Substitutions in a minibinder against an AMP-binding enzyme domain

The target is an AMP-binding enzyme C-terminal domain-containing protein from Bilateria.

Target sequence: MLKVDYHDAVFVVGALDETLILRGMRYHPIDIENSVMRAHKRIAECAVFTWTNLLVVVAELDGPETEALDLVALITNTVLEEHHLIVGIVVIADPGTVPINSRGEKQRMHLRDGFLADQLDPIYVAYNM

Starting binder sequence: GSSNFPKYSIKIEGEYKGKKSLVKINIKAKDNEKIREETFTIKAKMSFKEILELILKVIENKEKIKGAKSIDDVVKIIKEIIEEVKKENQ

In silico complex, binder last:
Amino acid sequence: MLKVDYHDAVFVVGALDETLILRGMRYHPIDIENSVMRAHKRIAECAVFTWTNLLVVVAELDGPETEALDLVALITNTVLEEHHLIVGIVVIADPGTVPINSRGEKQRMHLRDGFLADQLDPIYVAYNM
Amino acid sequence: GSSNFPKYSIKIEGEYKGKKSLVKINIKAKDNEKIREETFTIKAKMSFKEILELILKVIENKEKIKGAKSIDDVVKIIKEIIEEVKKENQ
Repeated sequence: MLKVDYHDAVFVVGALDETLILRGMRYHPIDIENSVMRAHKRIAECAVFTWTNLLVVVAELDGPETEALDLVALITNTVLEEHHLIVGIVVIADPGTVPINSRGEKQRMHLRDGFLADQLDPIYVAYNM
Repeated sequence: GSSNFPKYSIKIEGEYKGKKSLVKINIKAKDNEKIREETFTIKAKMSFKEILELILKVIENKEKIKGAKSIDDVVKIIKEIIEEVKKENQ
């Protein structure tokens, strides 16, 4: 199971007058994924992982590709509001992109490997730095 | 406030079509009081691997970028990083 592991870490974002501090707690990926899935009916599946201390959200869009941009803002706002996490990368992909094994388990590390190897063929990728 | 340095944000956008994308790197500078906001967009054709390397190098240079006195200095830093990434991936 992929975990967004902060171990009581504090993330400081921006200058002191705009500091956003996230007290680290162990977050289960499924909780973040479920929040994203609830946010929009055209999100067919969602998986999250981390890369270089960035939270990466992969969302499968079951709908017109023209909706991809609207989903980016929706996903980032949902995760921030419900989990107090800043999403670093949003990947909008076709249905079937999230690998699921024969036991029905999301293979988040295989997904991460595919993402880094440019194998997902996404509809859209947004980077928030 | 504690500083006269603008606050900078960097957003990288791209439509993922094939092996290289036209990428827009949007640089925004806001003063501490939000009286003025400046923006600059760099357009570059970058592969996915190059985009990931760009992200890593921007993170590595975070303190240099945060200490920049103007948006022009940030733009120069980002353009130099883009050139470095492209050269390494020739």

Nothing here is measured experimentally: all structures and binding effects are computational predictions.

Design 1. We change the binder's Ile55 to Phe and Leu56 to Thr. Both original helix residues touch the target's Trp51, with Ile55 also reaching Tyr127 and Met129, and Leu56 reaching Thr52. It seems from the prediction that this variant binds less strongly than the incumbent, here the starting binder. No reliable binding arrangement emerges, so explanations are tentative: the phenyl ring may crowd the site, or threonine may suit the helix poorly.

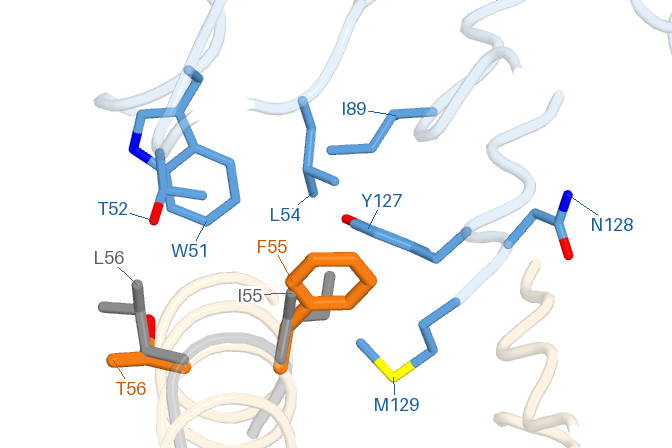
Ile55 to Phe and Leu56 to Thr near target Trp51, Thr52, Tyr127 and Met129, with old side chains gray, new ones orange and target residues blue. Here and below, any dashes link polar atoms that lie close in one sampled model; only those that persist from model to model count as bonds in the text.

Design 2. In the binder's first strand, we change Lys7 to Asp and Lys11 to Leu. The lysines only graze the target's Asp17 and Tyr127, respectively. Relative to the incumbent, the pair is predicted to leave complex formation essentially unaffected. Leu11 rests against target Asn128, while Asp7 finds no lasting partner. Neither lysine appears essential, and both stay.

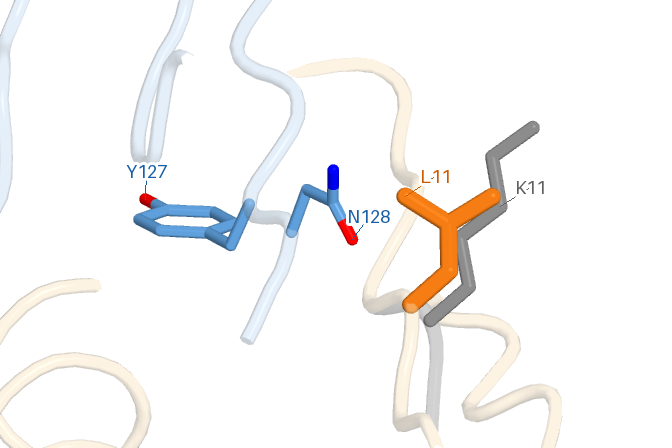
Lys11 to Leu, with target Tyr127 and Asn128.

Design 3. We change Glu15 to Phe and Lys66 to Ser. Glu15, in a binder loop, lies against the target's Tyr124, whereas helical Lys66 has no stable contact. If we introduce both, the predicted result is tighter binding, and this becomes the incumbent. Phe15 touches target Leu69 as well as Tyr124, while Ser66 stays clear. The binder shifts, giving up some helix packing, and its Gly14 and Tyr16 gain backbone hydrogen bonds to target Val125 and Ile123. An aromatic ring plausibly suits this nonpolar patch better than a carboxylate, though the substitutions are not tested separately.

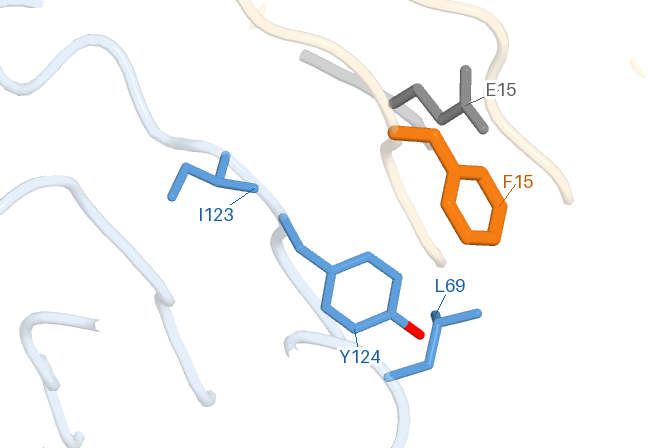
Glu15 to Phe, with target Leu69, Ile123 and Tyr124.

Design 4. We change Lys7 to Leu, Ile10 to Leu and Leu56 to Val. Lys7 now has no regular partner, Ile10 contacts the target's Met129 through both packing and a backbone hydrogen bond, and Leu56 touches Trp51. All told, the variant is predicted to bind more weakly, so the incumbent stands. Leu10 and Val56 keep those contacts and Leu7 brushes Met129, but binder Leu52 loses Trp51. The cause is unclear, although isoleucine generally suits strands better than leucine, and valine suits helices less well.

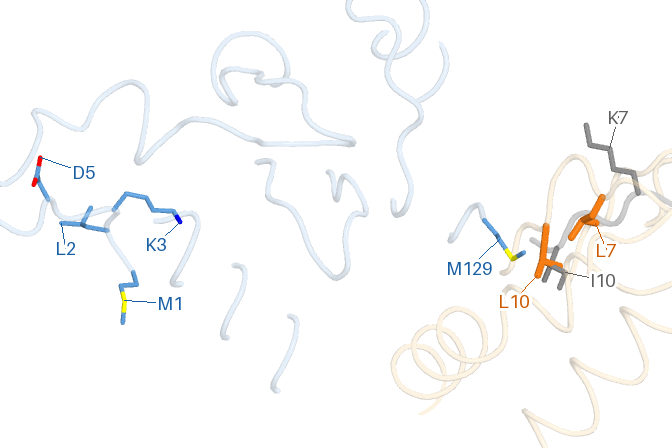
Ile10 to Leu and Lys7 to Leu, with target Met129 and residues including Met1, Leu2 and Lys3.

Design 5. We change Phe5 to Leu, Glu13 to Leu and Lys49 to Phe. Phe5 is away from the interface, Glu13 packs and hydrogen-bonds with the target's Tyr124, and Lys49 skims Asp118. Should these be adopted, the target is expected to be held about equally tightly, so we keep the incumbent. Leu13 lies against target Tyr124 and Ala126, Phe49 meets Ala117 and Asp118, and Leu5 remains unengaged. The added packing may simply offset the lost hydrogen bond.

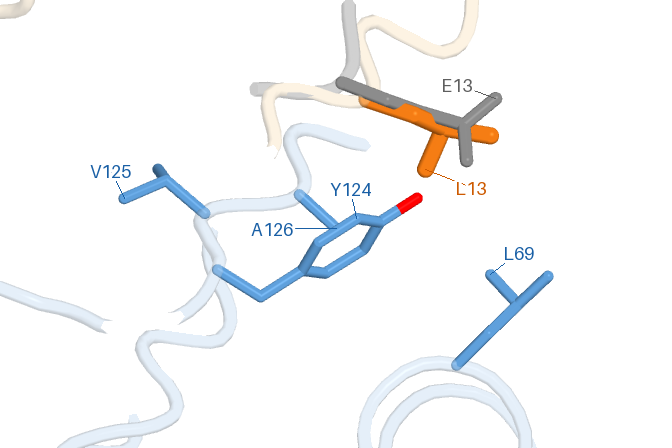
Glu13 to Leu, with target Leu69, Tyr124, Val125 and Ala126.

Design 6. We change Phe5 to Ile, Leu52 to Ile and Val58 to Ala. Phe5 has no steady partner, but in the binder's helix Leu52 touches target Trp51 and Phe115, and Val58 touches Met129. With these applied, predicted binding is reduced, and the incumbent stays. Ile5 makes no contact, Ile52 keeps both aromatic neighbors, and Ala58 hardly reaches Met129. Thinner cover over the methionine is a plausible cost, as is isoleucine's different branching.

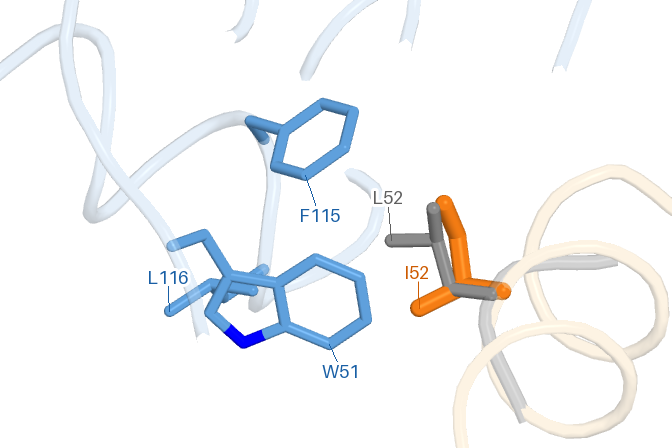
Leu52 to Ile, with target Trp51, Phe115 and Leu116.

Design 7. We change Phe48 to Arg and Leu52 to Ala. Phe48 sits against the target's Phe115, Asp118, Pro122 and Val125, and Leu52 against Trp51 and Phe115. It seems that this variant binds far less strongly than the incumbent in the model, and we discard it. The binder cannot be placed with confidence. Putting a charge on a largely nonpolar surface while shrinking a neighboring side chain probably undermines the helix's anchorage.

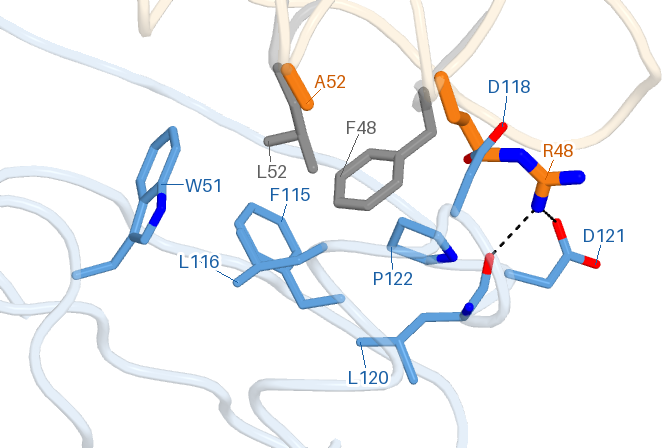
Phe48 to Arg and Leu52 to Ala, with target Trp51, Phe115, Leu116, Asp118 and Pro122.

Design 8. We change Phe5 to Ala and Ile10 to Arg. Of the original pair, only Ile10 engages the target, through packing and backbone pairing with Met129. Relative to the incumbent, these substitutions are predicted to disfavor complex formation, and are dropped. Arg10 preserves both interactions, and Ala5 grazes target Leu2. The binder moves, however, gaining some helix packing while its Tyr16, Lys17 and Phe48 lose contacts with target Ile123, Asp94 and Pro122, respectively. Isoleucine may seat the strand better than a long, charged side chain.

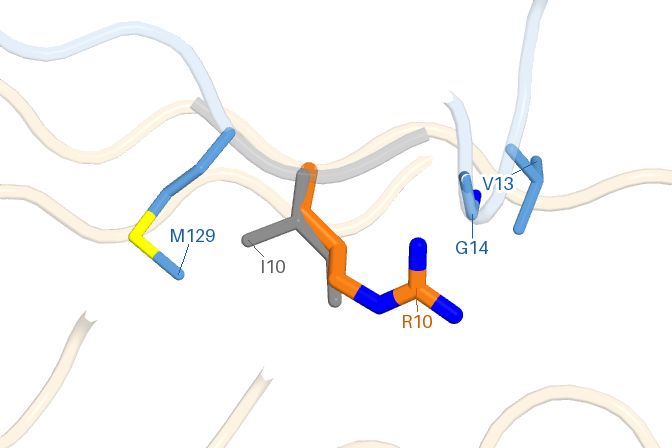
Ile10 to Arg, with target Val13, Gly14 and Met129, and the old binder overlaid on the new pose.

Design 9. We change Phe48 to Lys and Ser66 to Ala. Phe48 covers the target's Phe115, Asp118, Pro122 and Val125, while Ser66 has no lasting contact. If we introduce these, the model gives looser binding, so the incumbent remains. Lys48 retains Asp118 and Pro122 but loses Phe115 and Val125, and Ala66 is unengaged. A positive charge beside the aspartate apparently cannot replace the ring's broad packing.

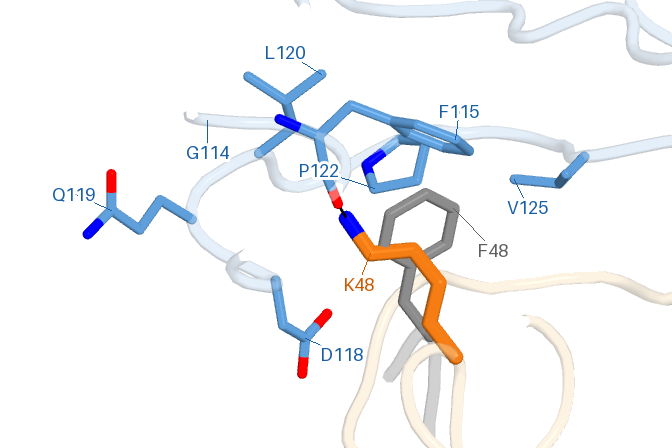
Phe48 to Lys, with target Phe115, Asp118, Pro122 and Val125.

Design 10. We change Lys7 to Arg, Tyr8 to Phe and Glu13 to Asp. Only Glu13 has a steady partner, the target's Tyr124, with which it packs and hydrogen-bonds. All told, the variant is predicted to bind much as the incumbent does, and is not kept. Asp13 scarcely reaches Tyr124, and Arg7 and Phe8 stay off the interface. The binder shifts, trading contacts with target Pro122, Ile123 and Val125 for helix packing against Tyr127 and Met129. The Glu13 hydrogen bond looks dispensable.

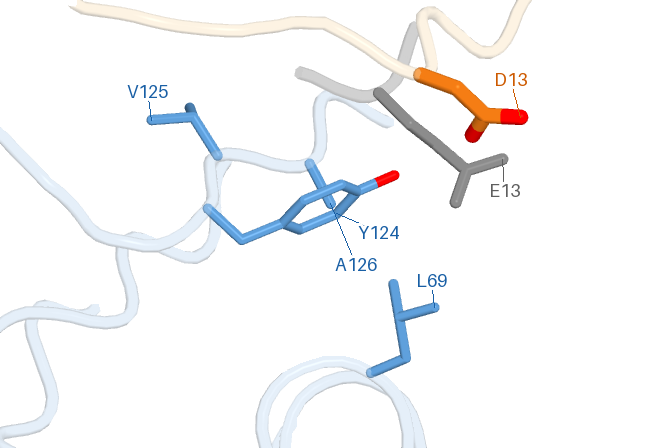
Glu13 to Asp, with target Leu69, Tyr124, Val125 and Ala126.

Design 11. We change Glu13 to Leu, Lys17 to Arg and Ser66 to Phe. Glu13 contacts the target's Tyr124, loop residue Lys17 forms salt bridges with Glu65 and Asp94 and touches Ile123, and Ser66 is free. Should these be adopted, the target is predicted to be held more tightly, giving a new incumbent. Arg17 keeps lysine's contacts, adds a salt bridge to Asp121, and hydrogen-bonds to the backbones of Asp121 and Ile123. As the binder settles differently, its Phe15 leaves Tyr124 and replaces Gly14 in pairing with Val125. Leu13 has no stable contact and Phe66 only brushes Met129. Arginine is the likeliest contributor, since its broad guanidinium group can engage several acids, but its effect is not isolated.

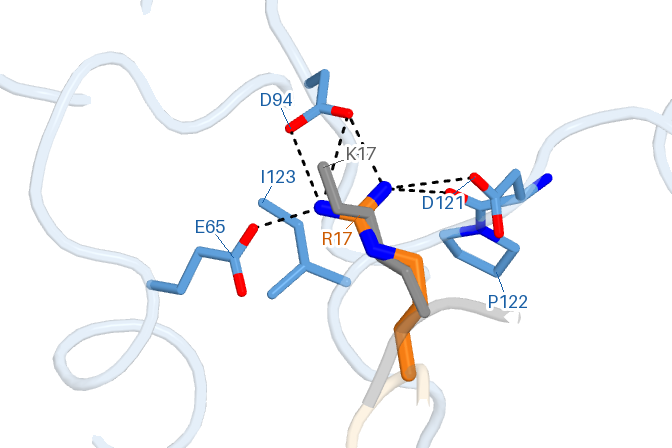
Lys17 to Arg, with target Glu65, Asp94, Asp121, Pro122 and Ile123.

Design 12. In the binder's helix, we change Leu56 to Glu and Ile59 to Met. Leu56 touches the target's Trp51 and Thr52, and Ile59 touches Thr52 and Leu54. With both applied, modelled binding is enhanced, and this becomes the incumbent. Glu56 keeps only Trp51, while Met59 adds Asn53 to isoleucine's partners. Flexible methionine may follow this target surface more closely, and both new residues favor helices, but either could be responsible.

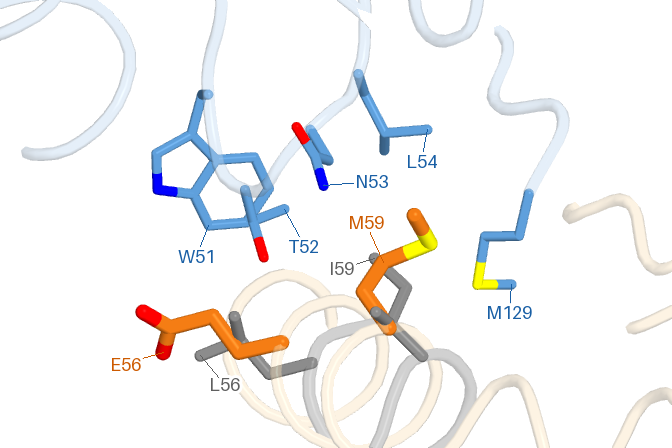
Ile59 to Met and Leu56 to Glu, with target Trp51, Thr52, Asn53, Leu54 and Met129.

Design 13. We change Phe15 to Met and Arg17 to Asn. Phe15 now pairs with the backbone of target Val125 and lies against Tyr127, while Arg17 bridges Glu65, Asp94 and Asp121 and touches Pro122 and Ile123. It seems from the calculation that this variant binds far less strongly than the incumbent, which we retain. Met15 has no lasting contact, Asn17 just grazes Asp121, and binder Tyr16 loses target Ala68, Leu69 and Ile123. Short, neutral asparagine cannot form salt bridges, and with the ring also gone, the loop probably loses its anchorage.

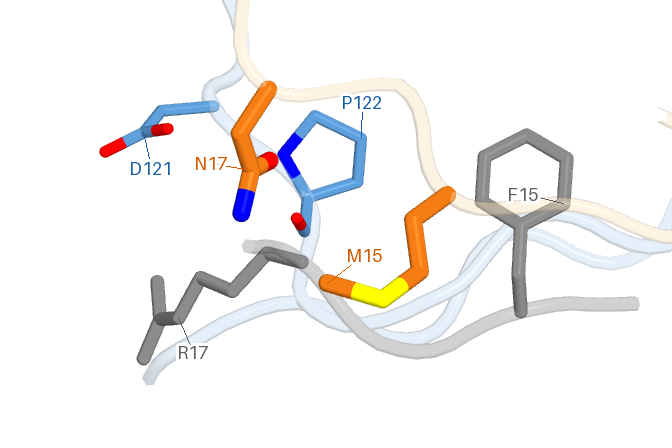
Arg17 to Asn and Phe15 to Met, with target Asp121 and Pro122, and the old binder overlaid on the new pose.

Design 14. We change Ser47 to Asn and Phe48 to Leu. Ser47, just before the helix, has no steady partner, while Phe48 rests on the target's Phe115, Leu116 and Asp118. Relative to the incumbent, the pair is predicted to disfavor complex formation strongly, and is set aside. Asn47 stays unengaged, and Leu48 touches Asp118 and Tyr127 but misses Phe115 and Leu116. Hydrophobicity alone seems insufficient here, with the ring's size and shape probably mattering too.

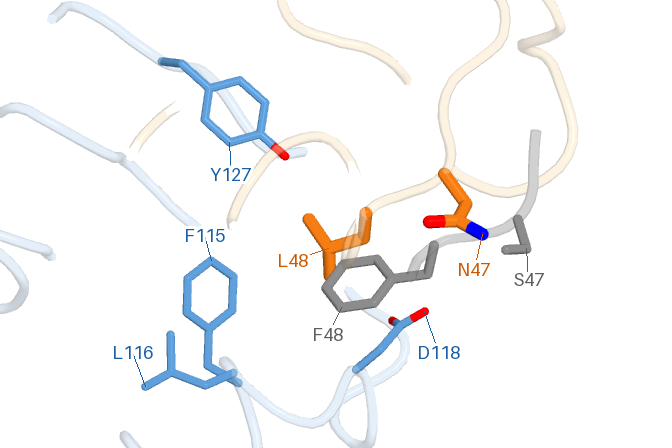
Phe48 to Leu and Ser47 to Asn, with target Phe115, Leu116, Asp118 and Tyr127.

Design 15. We change Lys11 to Val and Leu13 to Ile. Lys11 lies against the target's Asn128, and Leu13 has no regular contact. If we introduce both, we see much looser predicted binding, so the incumbent holds. Val11 and Ile13 take over the backbone hydrogen bonds to target Met129 and Tyr127 from binder Ile10 and Ile12, so the strand pairing slips by one residue. These beta-branched, strand-favoring residues may encourage an alternative alignment that fits less well.

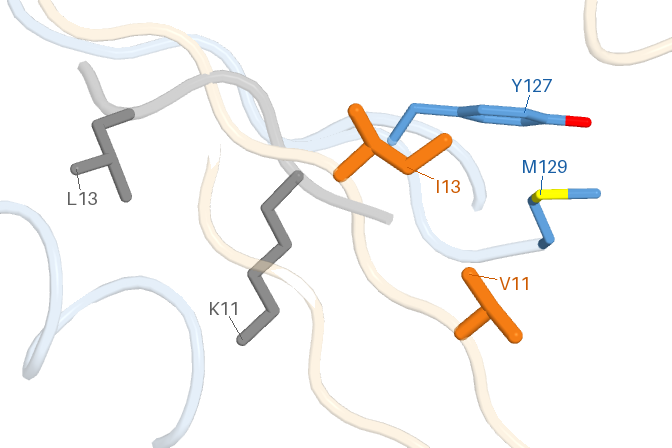
Lys11 to Val and Leu13 to Ile, with target Tyr127 and Met129, and the old binder overlaid on the new pose.

Design 16. We change Phe5 to Tyr and Arg17 to Lys. Phe5 is off the interface, while Arg17 engages the target's Glu65, Asp94, Asp121, Pro122 and Ile123. All told, the variant is predicted to bind far more weakly, and we keep the incumbent. Tyr5 finds no partner, Lys17 forms no salt bridges and only skims Asp121 through Ile123, and binder Tyr16 loses target Thr66 and Ala68. This suggests that the loop's present arrangement needs arginine's reach and hydrogen bonding as well as its charge.

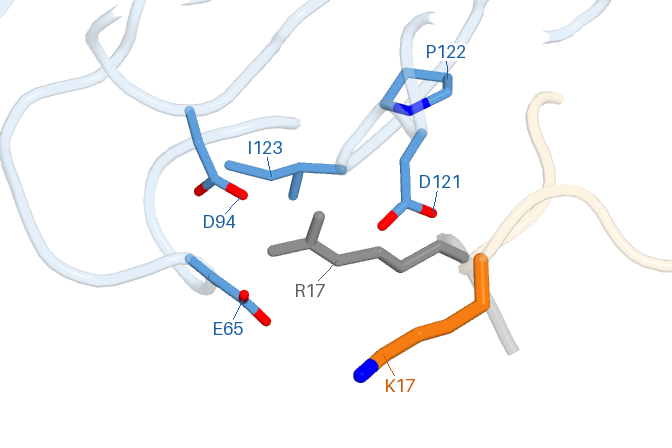
Arg17 to Lys, with target Glu65, Asp94, Asp121, Pro122 and Ile123.

Design 12 is the best overall, with a confidently modelled interface and far better predicted binding than the start. It carries Glu13 to Leu, Glu15 to Phe, Lys17 to Arg, Leu56 to Glu, Ile59 to Met and Lys66 to Phe.

Final binder sequence: GSSNFPKYSIKILGFYRGKKSLVKINIKAKDNEKIREETFTIKAKMSFKEILELIEKVMENKEKIFGAKSIDDVVKIIKEIIEEVKKENQ

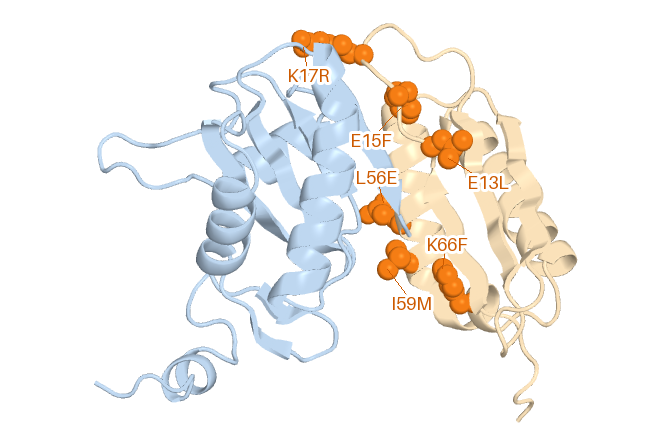
The whole final complex, with the target pale blue, the binder pale orange and side chains that differ from the start as orange spheres.

For this target, the predictions favor a binder whose strand and loop pair with the backbone from Ile123 to Met129. Binder Ile10 and Ile12 supply nonpolar packing there, aromatic Phe15 covers target Tyr127, and Tyr16 packs and hydrogen-bonds around target Thr66 to Leu69. Arginine is preferred at binder position 17, facing the target's acidic Glu65, Asp94 and Asp121.

On the binder's helix, the predictions favor phenylalanine at 48 against target Phe115 and Leu116, and aliphatic Ile51, Leu52, Ile55 and Val58 across Trp51, Tyr127 and Met129. Glu56 and Met59 are favored together along target Trp51 to Leu54.

The predictions disfavor charged or smaller residues at binder position 48, lysine or asparagine at 17 in the final loop arrangement, trimming the helix's nonpolar face, and valine at 11 combined with isoleucine at 13. Because every design combines substitutions, these preferences for individual positions remain inferences.